Target, ribosomal silencing factor RsfS from Caldisericum exile: MLLFWYNMSMKGKRLANFIVKVMEEKKGEDIKILDVKKLTIVTDYFVICTGNVSEHCDAISYEVEEKLKKKQITPISIDKGTDSSWIAMDYGSVIVHIMTEEKRKFYDLERIWEEVGPKITPKRKLKS

Starting antibody Fv, numbered sequentially along each chain: VH: QVQLQQSDAELVKPGASVKISCKASGYRFTIHEMHWVKQKPEQGLEWIGYIYLFRGEIKYNEKFKGKATLTADKSSSTAYMQLNSLTSEDSAVYFCKMEPLGYWGQGTTLTVSS VL: DIVMTQSQKFMSTSLGNRVSVTCKASQNIDDYVAWFQQKPGQSPKTLIYSASERYSGVPDRFTGSGSGTDFTLTINNVQSEDLAEYFCQQILSLPLTFGGGTKLEIK

Here is the predicted structure of the unmutated complex.
């Protein structure tokens, strides 16, 4: 057995960072990590990125799923909505959000929280 | 705008059941957790449980197992709480609360009268 | 179950004063604490999360402090609209639990 399997139960921030790298490889844009541990009981982080069209969002989602599958990490749930313009993936300690620019602009989690909810500073900000 | 609209006040007899609704708007229903909270005037707030459709997860305060049943309808973005075998101890205001945004519904007053 | 205790059930003050509402947890909960305001006849409103972080739209005169087991909500320069009941809640573990509440009155 590979030693990293013994010590590499990826959760939390480590899992979030791995997902960010996969998103970068698939040309995901405006990638952010939001720490939500003290806002909700169900997860620790949101990892958010933008795909340019629904097919790109699908491609990013597929690659995240495949790369994590190779680490023997499978999602609890995936919800692609009606047209994959907003894909959510539940990995337990991390919820992945992959959205088209139009959906992200309309349902911008950071903007909604700035207007109506808790103030959250992104833990990692990547240039698009 | 994020809004939680609860059903109207209920007056019911002991032994009956009631189903309280909470309609969410302004946010994608499936990706947030919906909590239910009971409030009696002199006893403060009690957490009943949550439903989290995205994970298919329902959690109850042990105190309310058998009393409360949480369900939801994805197509109407509505969460429900059914209360069974009602007694005067169930007379309270019941709130839904959406996390992580921290929004509360307006409350539904339940009066169980003999 | 984690018990949250608000030892003061009632508090009276005058406009412009400073008041502190206290909350004690039965075990260490780090800063997994929220504070709520409930005005008469209204639903609760979330004020504070993470023991000290204000929600959007909450006035600066509301400050939260504490860590571990002892937590405080401080209201500076009390205004007439601050007449309410204040509750703490822990969100570290299930079942989620609230303090018993503290009713603030202005003389």
């Amino acid at each position: 057995m590979l030693l990293f399997w013994y010590n590499m139960s990826m959760k939390g921030k480590r899992l979030a960072n791995f997902i960010v790298k996969v998103m970068e490889e698939k040309k995901g844009e405006d990638i952010k990590i939001l720490d939500v541990k003290k806002l909700t009981i169900v997860t620790d982080y949101f990892v958010i990125c933008t795909g340019n069209v629904s097919e790109h969002c699908d491609a990013i989602s597929y690659e995240v799923e495949e790369k994590l599958k190779k680490k023997q990490i499978t999602p609890i749930s995936i919800d692609k909505g009606t047209d994959s313009s907003w894909i959510a993936m539940d990995y337990g300690s991390v919820i992945v959000h992959i959205m088209t620019e139009e959906k992200r602009k309309f349902y911008d989690l950071e903007r909604i929280w700035e207007e109506v909810g808790p103030k959250i500073t992104p833990k990692r900000k990547l240039k698009s | 705008q994020v809004q939680l609209q609860q059903s109207d006040a209920e007056l019911v007899k002991p032994g009956a059941s009631v189903k309280i609704s909470c309609k969410a708007s302004g946010y994608r229903f499936t990706i947030h957790e919906m909590h239910w909270v009971k409030q009696k005037p002199e006893q403060g707030l009690e957490w009943i449980g949550y439903i989290y459709l995205f994970r298919g997860e329902i959690k109850y305060n042990e105190k309310f197992k058998g009393k409360a049943t949480l369900t939801a309808d994805k197509s109407s973005s509505t969460a429900y709480m059914q209360l069974n075998s009602l007694t005067s101890e169930d007379s309270a205001v019941y709130f839904c609360k959406m996390e992580p945004l921290g929004y509360w519904g307006q409350g539904t007053t339940l009066t169980v009268s003999s | 179950d984690i018990v949250m205790t608000q030892s003061q059930k009632f508090m009276s003050t005058s406009l412009g004063n400073r008041v502190s509402v206290t909350c004690k947890a039965s075990q260490n909960i780090d800063d997994y604490v929220a504070w709520f305001q409930q005005k008469p006849g209204q639903s609760p409103k979330t004020l504070i999360y993470s023991a000290s972080e204000r929600y959007s739209g909450v006035p600066d005169r509301f400050t939260g402090s504490g860590s571990g087991t002892d937590f405080t909500l401080t209201i500076n320069n009390v205004q007439s609209e601050d007449l309410a009941e204040y509750f703490c809640q822990q969100i570290l573990s299930l079942p989620l639990t609230f303090g018993g509440g503290t009713k603030l009155e202005i003389k």

All structures and outcomes here are model predictions, and none has been checked by experiment.

## Light 56 and 94

Problem: The starting design is the initial reference, meaning the best so far. What do S to M at light position 56 and L to M at light position 94 do to it?

Solution: The modelled interaction is essentially unchanged, so the reference stays. In CDR-L2, M56 trades serine's hydrogen bonds to the backbone of target E114 and G117 for packing against target R111 and E115. In CDR-L3, M94 only grazes target I41, where leucine rested.

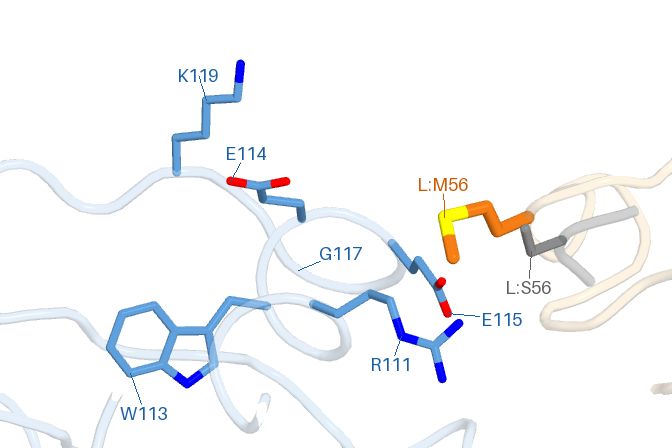
Light S to M at position 56 near target R111, E114, E115 and G117, with the old side chain gray, the new orange and the target blue. Each close-up shows one of several predicted models, with close polar atoms joined by dashes; some don't hold up in repeat predictions, and the text doesn't count them.

## Heavy 54 and 101

Problem: How does a variant with F to Y at heavy position 54 and L to K at heavy position 101 fare?

Solution: It is expected to be a much weaker binder and is dropped. Originally, F54 in CDR-H2 lies against target S77–D79, A88–D90 and I95, while L101 in CDR-H3 meets target I112 and W113. Adding polar groups at these largely nonpolar contacts may be costly, but the variant cannot be placed reliably, so the cause is uncertain.

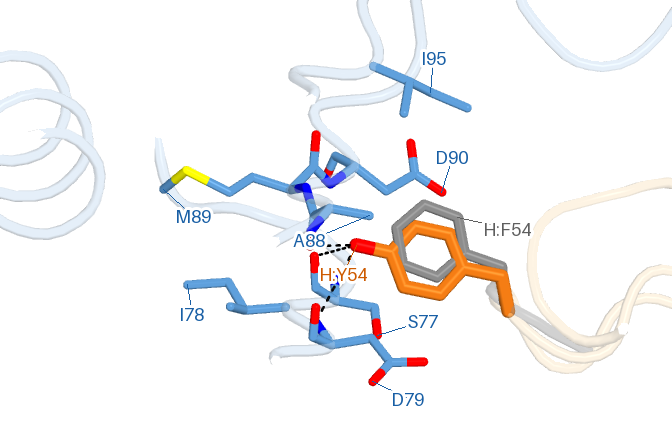
Heavy F to Y at position 54 near target S77, A88, D90 and I95.

## Light 50 and 55

Problem: What follows from S to Y at light position 50 with Y to F at light position 55?

Solution: The calculation disfavors the pair, and the reference holds. Y50 touches target K38, as serine did. F55 gives up tyrosine's packing on target G117 and P118 and only brushes target V116, while light I91 loses target L39. The light chain may sit less snugly, through either substitution.

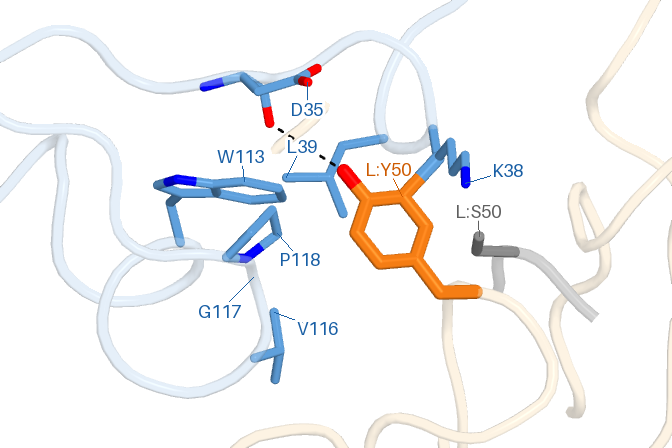
Light S to Y at position 50 near target K38 and L39.

## Heavy 54 and 55

Problem: What if CDR-H2 takes F to L at heavy position 54 and R to Y at heavy position 55?

Solution: The modelled interaction gets far weaker, and neither is kept. R55 formed a salt bridge with target D90 and hydrogen bonds to the backbone of target V42 and G92. Tyrosine cannot supply that charge, and leucine offers less surface than phenylalanine. With no trustworthy pose for the variant, these remain possible explanations only.

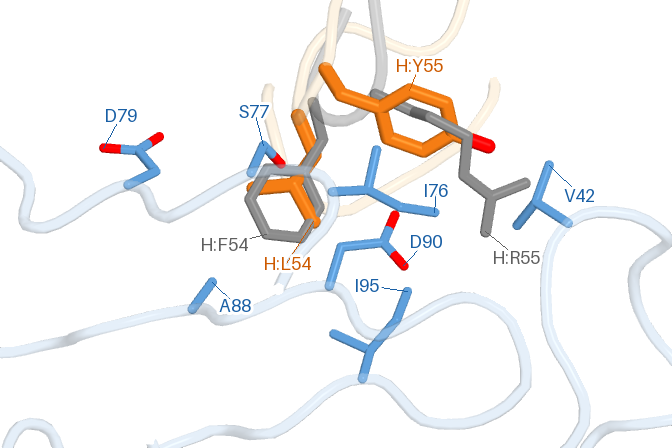
Heavy F to L at position 54 and R to Y at position 55 near target V42, A88, D90 and I95.

## Heavy 101 and 103

Problem: How does CDR-H3 respond to L to R at heavy position 101 and Y to W at heavy position 103?

Solution: Predicted binding stays about level, leaving the reference in place. R101 loses target W113 but packs against target L109 and I112 and hydrogen-bonds to the backbone of target Y107 and D108. Position 103 makes no lasting contact either way. Positive charge at 101 therefore seems tolerable, at least as arginine.

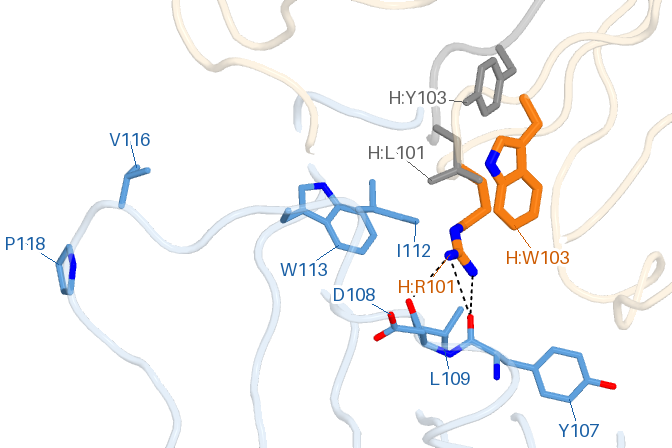
Heavy L to R at position 101 and Y to W at position 103 near target Y107, D108, I112 and W113.

## Heavy 103 and light 32

Problem: What comes of Y to L at heavy position 103 plus Y to G at light position 32?

Solution: The calculation has no clear preference, so the reference remains. Position 103 still has no stable partner. Removing the ring at 32 in CDR-L1 nearly erases its contact with target K38, suggesting that this packing is dispensable.

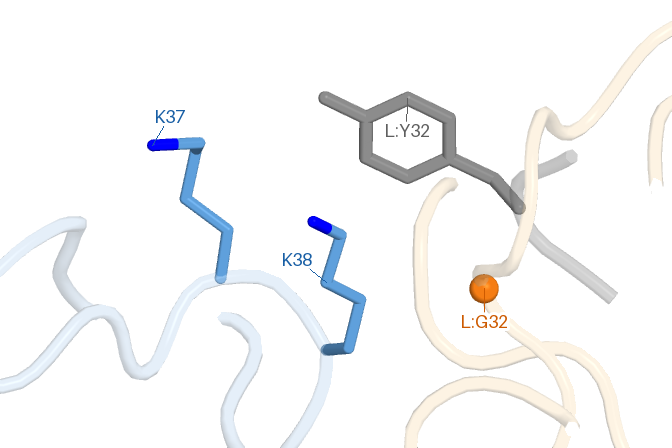
Light Y to G at position 32 near target K37 and K38.

## Heavy 55 and light 50

Problem: Where do R to S at heavy position 55 and S to A at light position 50 lead?

Solution: This variant is expected to be a weaker binder and is set aside. Short, neutral S55 scarcely reaches target D90, and heavy F54 loses its backbone hydrogen bond to target S77. A50 still meets target K38. The missing arginine is the likelier cause, though it is not tested alone.

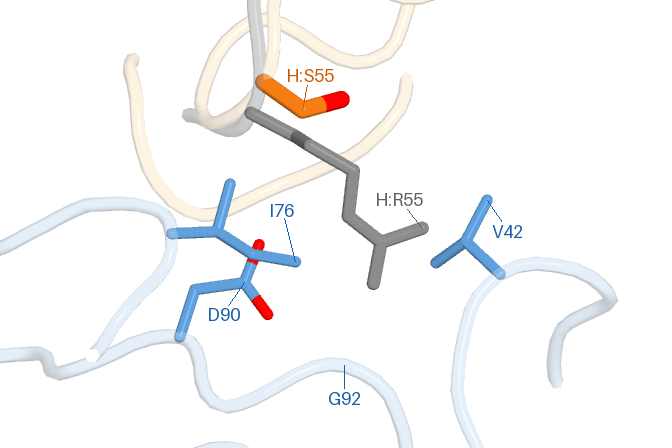
Heavy R to S at position 55 near target V42, D90 and G92.

## Light 55 and 91

Problem: What is the effect of Y to F at light position 55 with I to Y at light position 91?

Solution: The pair is strongly disfavored by the calculation and discarded. F55 again leaves target G117 and P118. In CDR-L3, Y91 keeps target K38 and hydrogen-bonds to its backbone, but loses target L39. Both variants with F55 give up these same packing contacts, hinting that they matter.

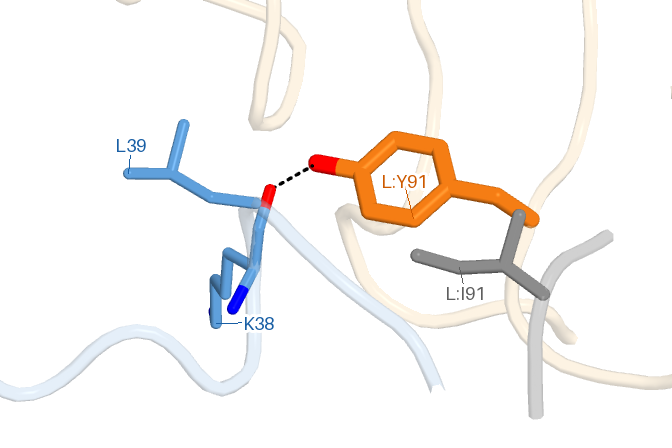
Light I to Y at position 91 near target K38 and L39.

## Heavy 99 and light 56

Problem: What happens with E to N at heavy position 99 and S to G at light position 56?

Solution: The modelled interaction gets stronger, and this variant becomes the reference. In CDR-H3, E99 hardly touched target L39, whereas N99 packs against target W113. G56 loses serine's hydrogen bonds, but heavy E33 and H35 gain contacts with target I41, and heavy L101 with target L39. Removing a charge beside a hydrophobic surface may help, although the substitutions' shares are unresolved.

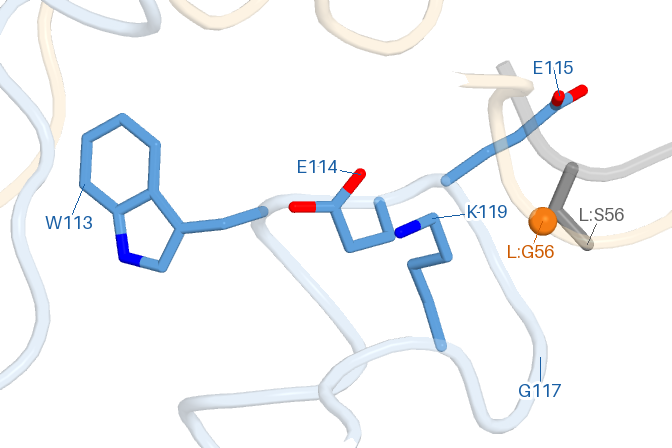
Light S to G at position 56 near target E114, E115 and G117.

## Heavy 50 and 55

Problem: How does the new reference take Y to W at heavy position 50 and R to Y at heavy position 55?

Solution: A much weaker binder is expected, so both are dropped. W50 retains tyrosine's packing on target I41 and V42, though heavy H35 loses target I41. Y55 lies against target I76 and D90 without arginine's salt bridge or hydrogen bonds. Every variant lacking R55 has fared worse, which points to its charge and reach.

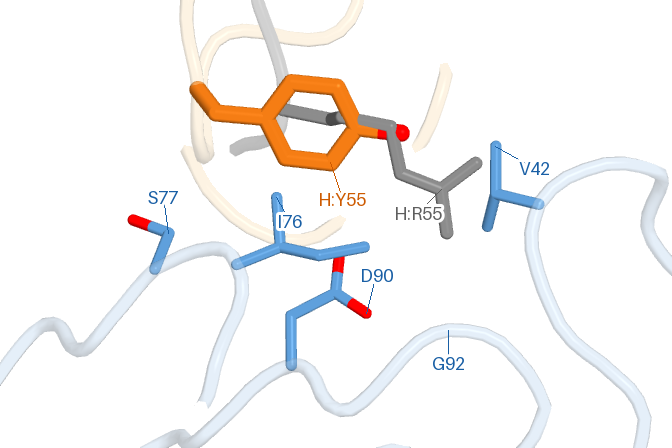
Heavy R to Y at position 55 near target V42, I76 and D90.

## Heavy 100 and 102

Problem: What do P to L at heavy position 100 and G to H at heavy position 102 do in CDR-H3?

Solution: The calculation favors this variant, making it the reference. L100 keeps proline's contacts with target T40 and I41, but not L39. Where glycine had no steady partner, H102 packs against target I112, W113 and V116 and hydrogen-bonds to the I112 backbone. Light Y55 also gains a hydrogen bond to target E115. Covering this hydrophobic helix face plausibly helps, though L100 may contribute.

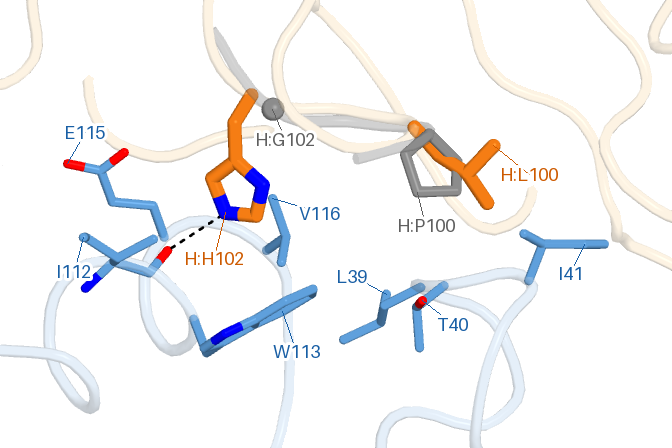
Heavy P to L at position 100 and G to H at position 102 near target T40, I41, I112, W113 and V116.

## Heavy 52 and light 56

Problem: What results from Y to F at heavy position 52 and G to S at light position 56?

Solution: The modelled interaction holds about steady, and the reference is retained. In CDR-H2, F52 keeps target V42 and adds target I95. S56, like glycine, forms a backbone-to-backbone hydrogen bond with target E115. Serine's easy return suggests that N99 drove the earlier gain.

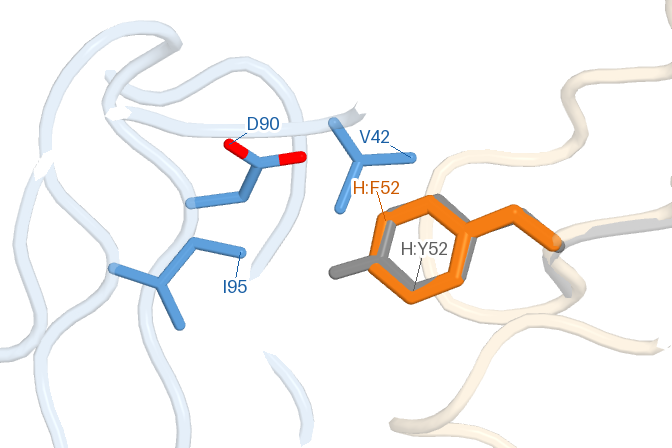
Heavy Y to F at position 52 near target V42 and I95.

## Heavy 28 and 54

Problem: How do R to N at heavy position 28 and F to L at heavy position 54 compare with the reference?

Solution: The variant is expected to bind about equally and is not adopted. In CDR-H1, N28 keeps packing on target W86 but loses arginine's hydrogen bonds and its salt bridge to target D79. L54 covers less, yet retains target A88, D90 and I95 and the hydrogen bond to target S77. Leucine seems adequate here, further implicating Y55 in their earlier pairing.

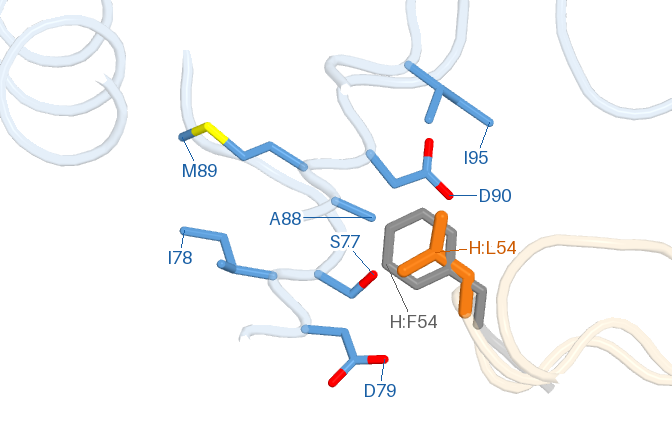
Heavy F to L at position 54 near target S77, A88, D90 and I95.

## Heavy 99 and 102

Problem: What about N to Q at heavy position 99 with H to D at heavy position 102?

Solution: The modelled interaction gets weaker, so the reference stands. Q99 leaves target W113 and only skims target L39 and T40. D102 loses histidine's hold on target I112, W113 and V116. A small acid probably suits this hydrophobic patch poorly, but either substitution could be responsible.

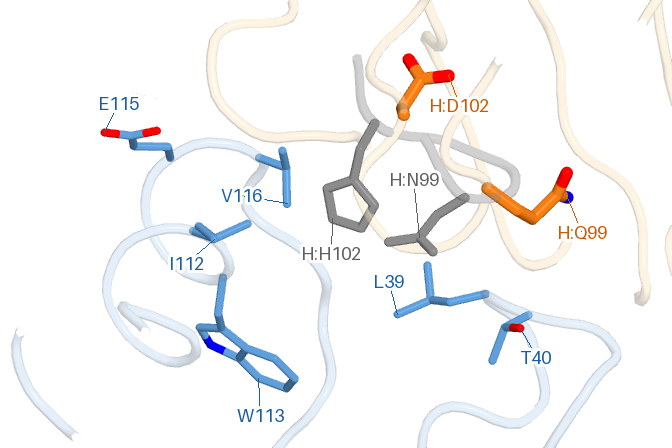
Heavy H to D at position 102 and N to Q at position 99 near target I112, W113 and V116.

## What the target wants

The best design carries heavy N99, L100 and H102 and light G56, and is expected to be a much stronger binder than the start.

Its sequence: VH: QVQLQQSDAELVKPGASVKISCKASGYRFTIHEMHWVKQKPEQGLEWIGYIYLFRGEIKYNEKFKGKATLTADKSSSTAYMQLNSLTSEDSAVYFCKMNLLHYWGQGTTLTVSS VL: DIVMTQSQKFMSTSLGNRVSVTCKASQNIDDYVAWFQQKPGQSPKTLIYSASERYGGVPDRFTGSGSGTDFTLTINNVQSEDLAEYFCQQILSLPLTFGGGTKLEIK

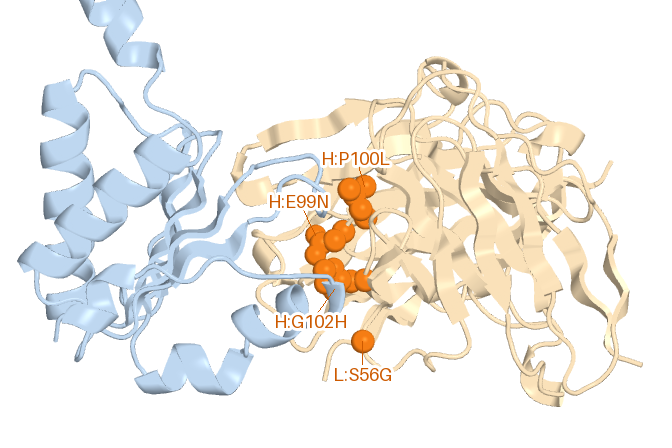
The whole final complex, with the target pale blue, the binder pale orange and side chains that differ from the start as orange spheres.

Reading across paired substitutions, the predictions favor a CDR-H3 that covers the target's hydrophobic L39, I41, I112, W113 and V116: compact, neutral asparagine at heavy 99, leucines at 100 and 101, and histidine at 102. They also favor arginine at heavy 55 facing target D90, a nonpolar side chain at heavy 54 against target A88 and I95, and tyrosine at light 55 beside target E115 and V116. Heavy 28, 52 and 103 and light 32, 56 and 94 appear more forgiving.

The calculations argue against replacing heavy R55 or light Y55 and against acids at heavy 99 or 102. Tyrosine at heavy 54 or light 91, lysine at heavy 101, tryptophan at heavy 50 and changes at light 50 also warrant caution, though none is tested alone.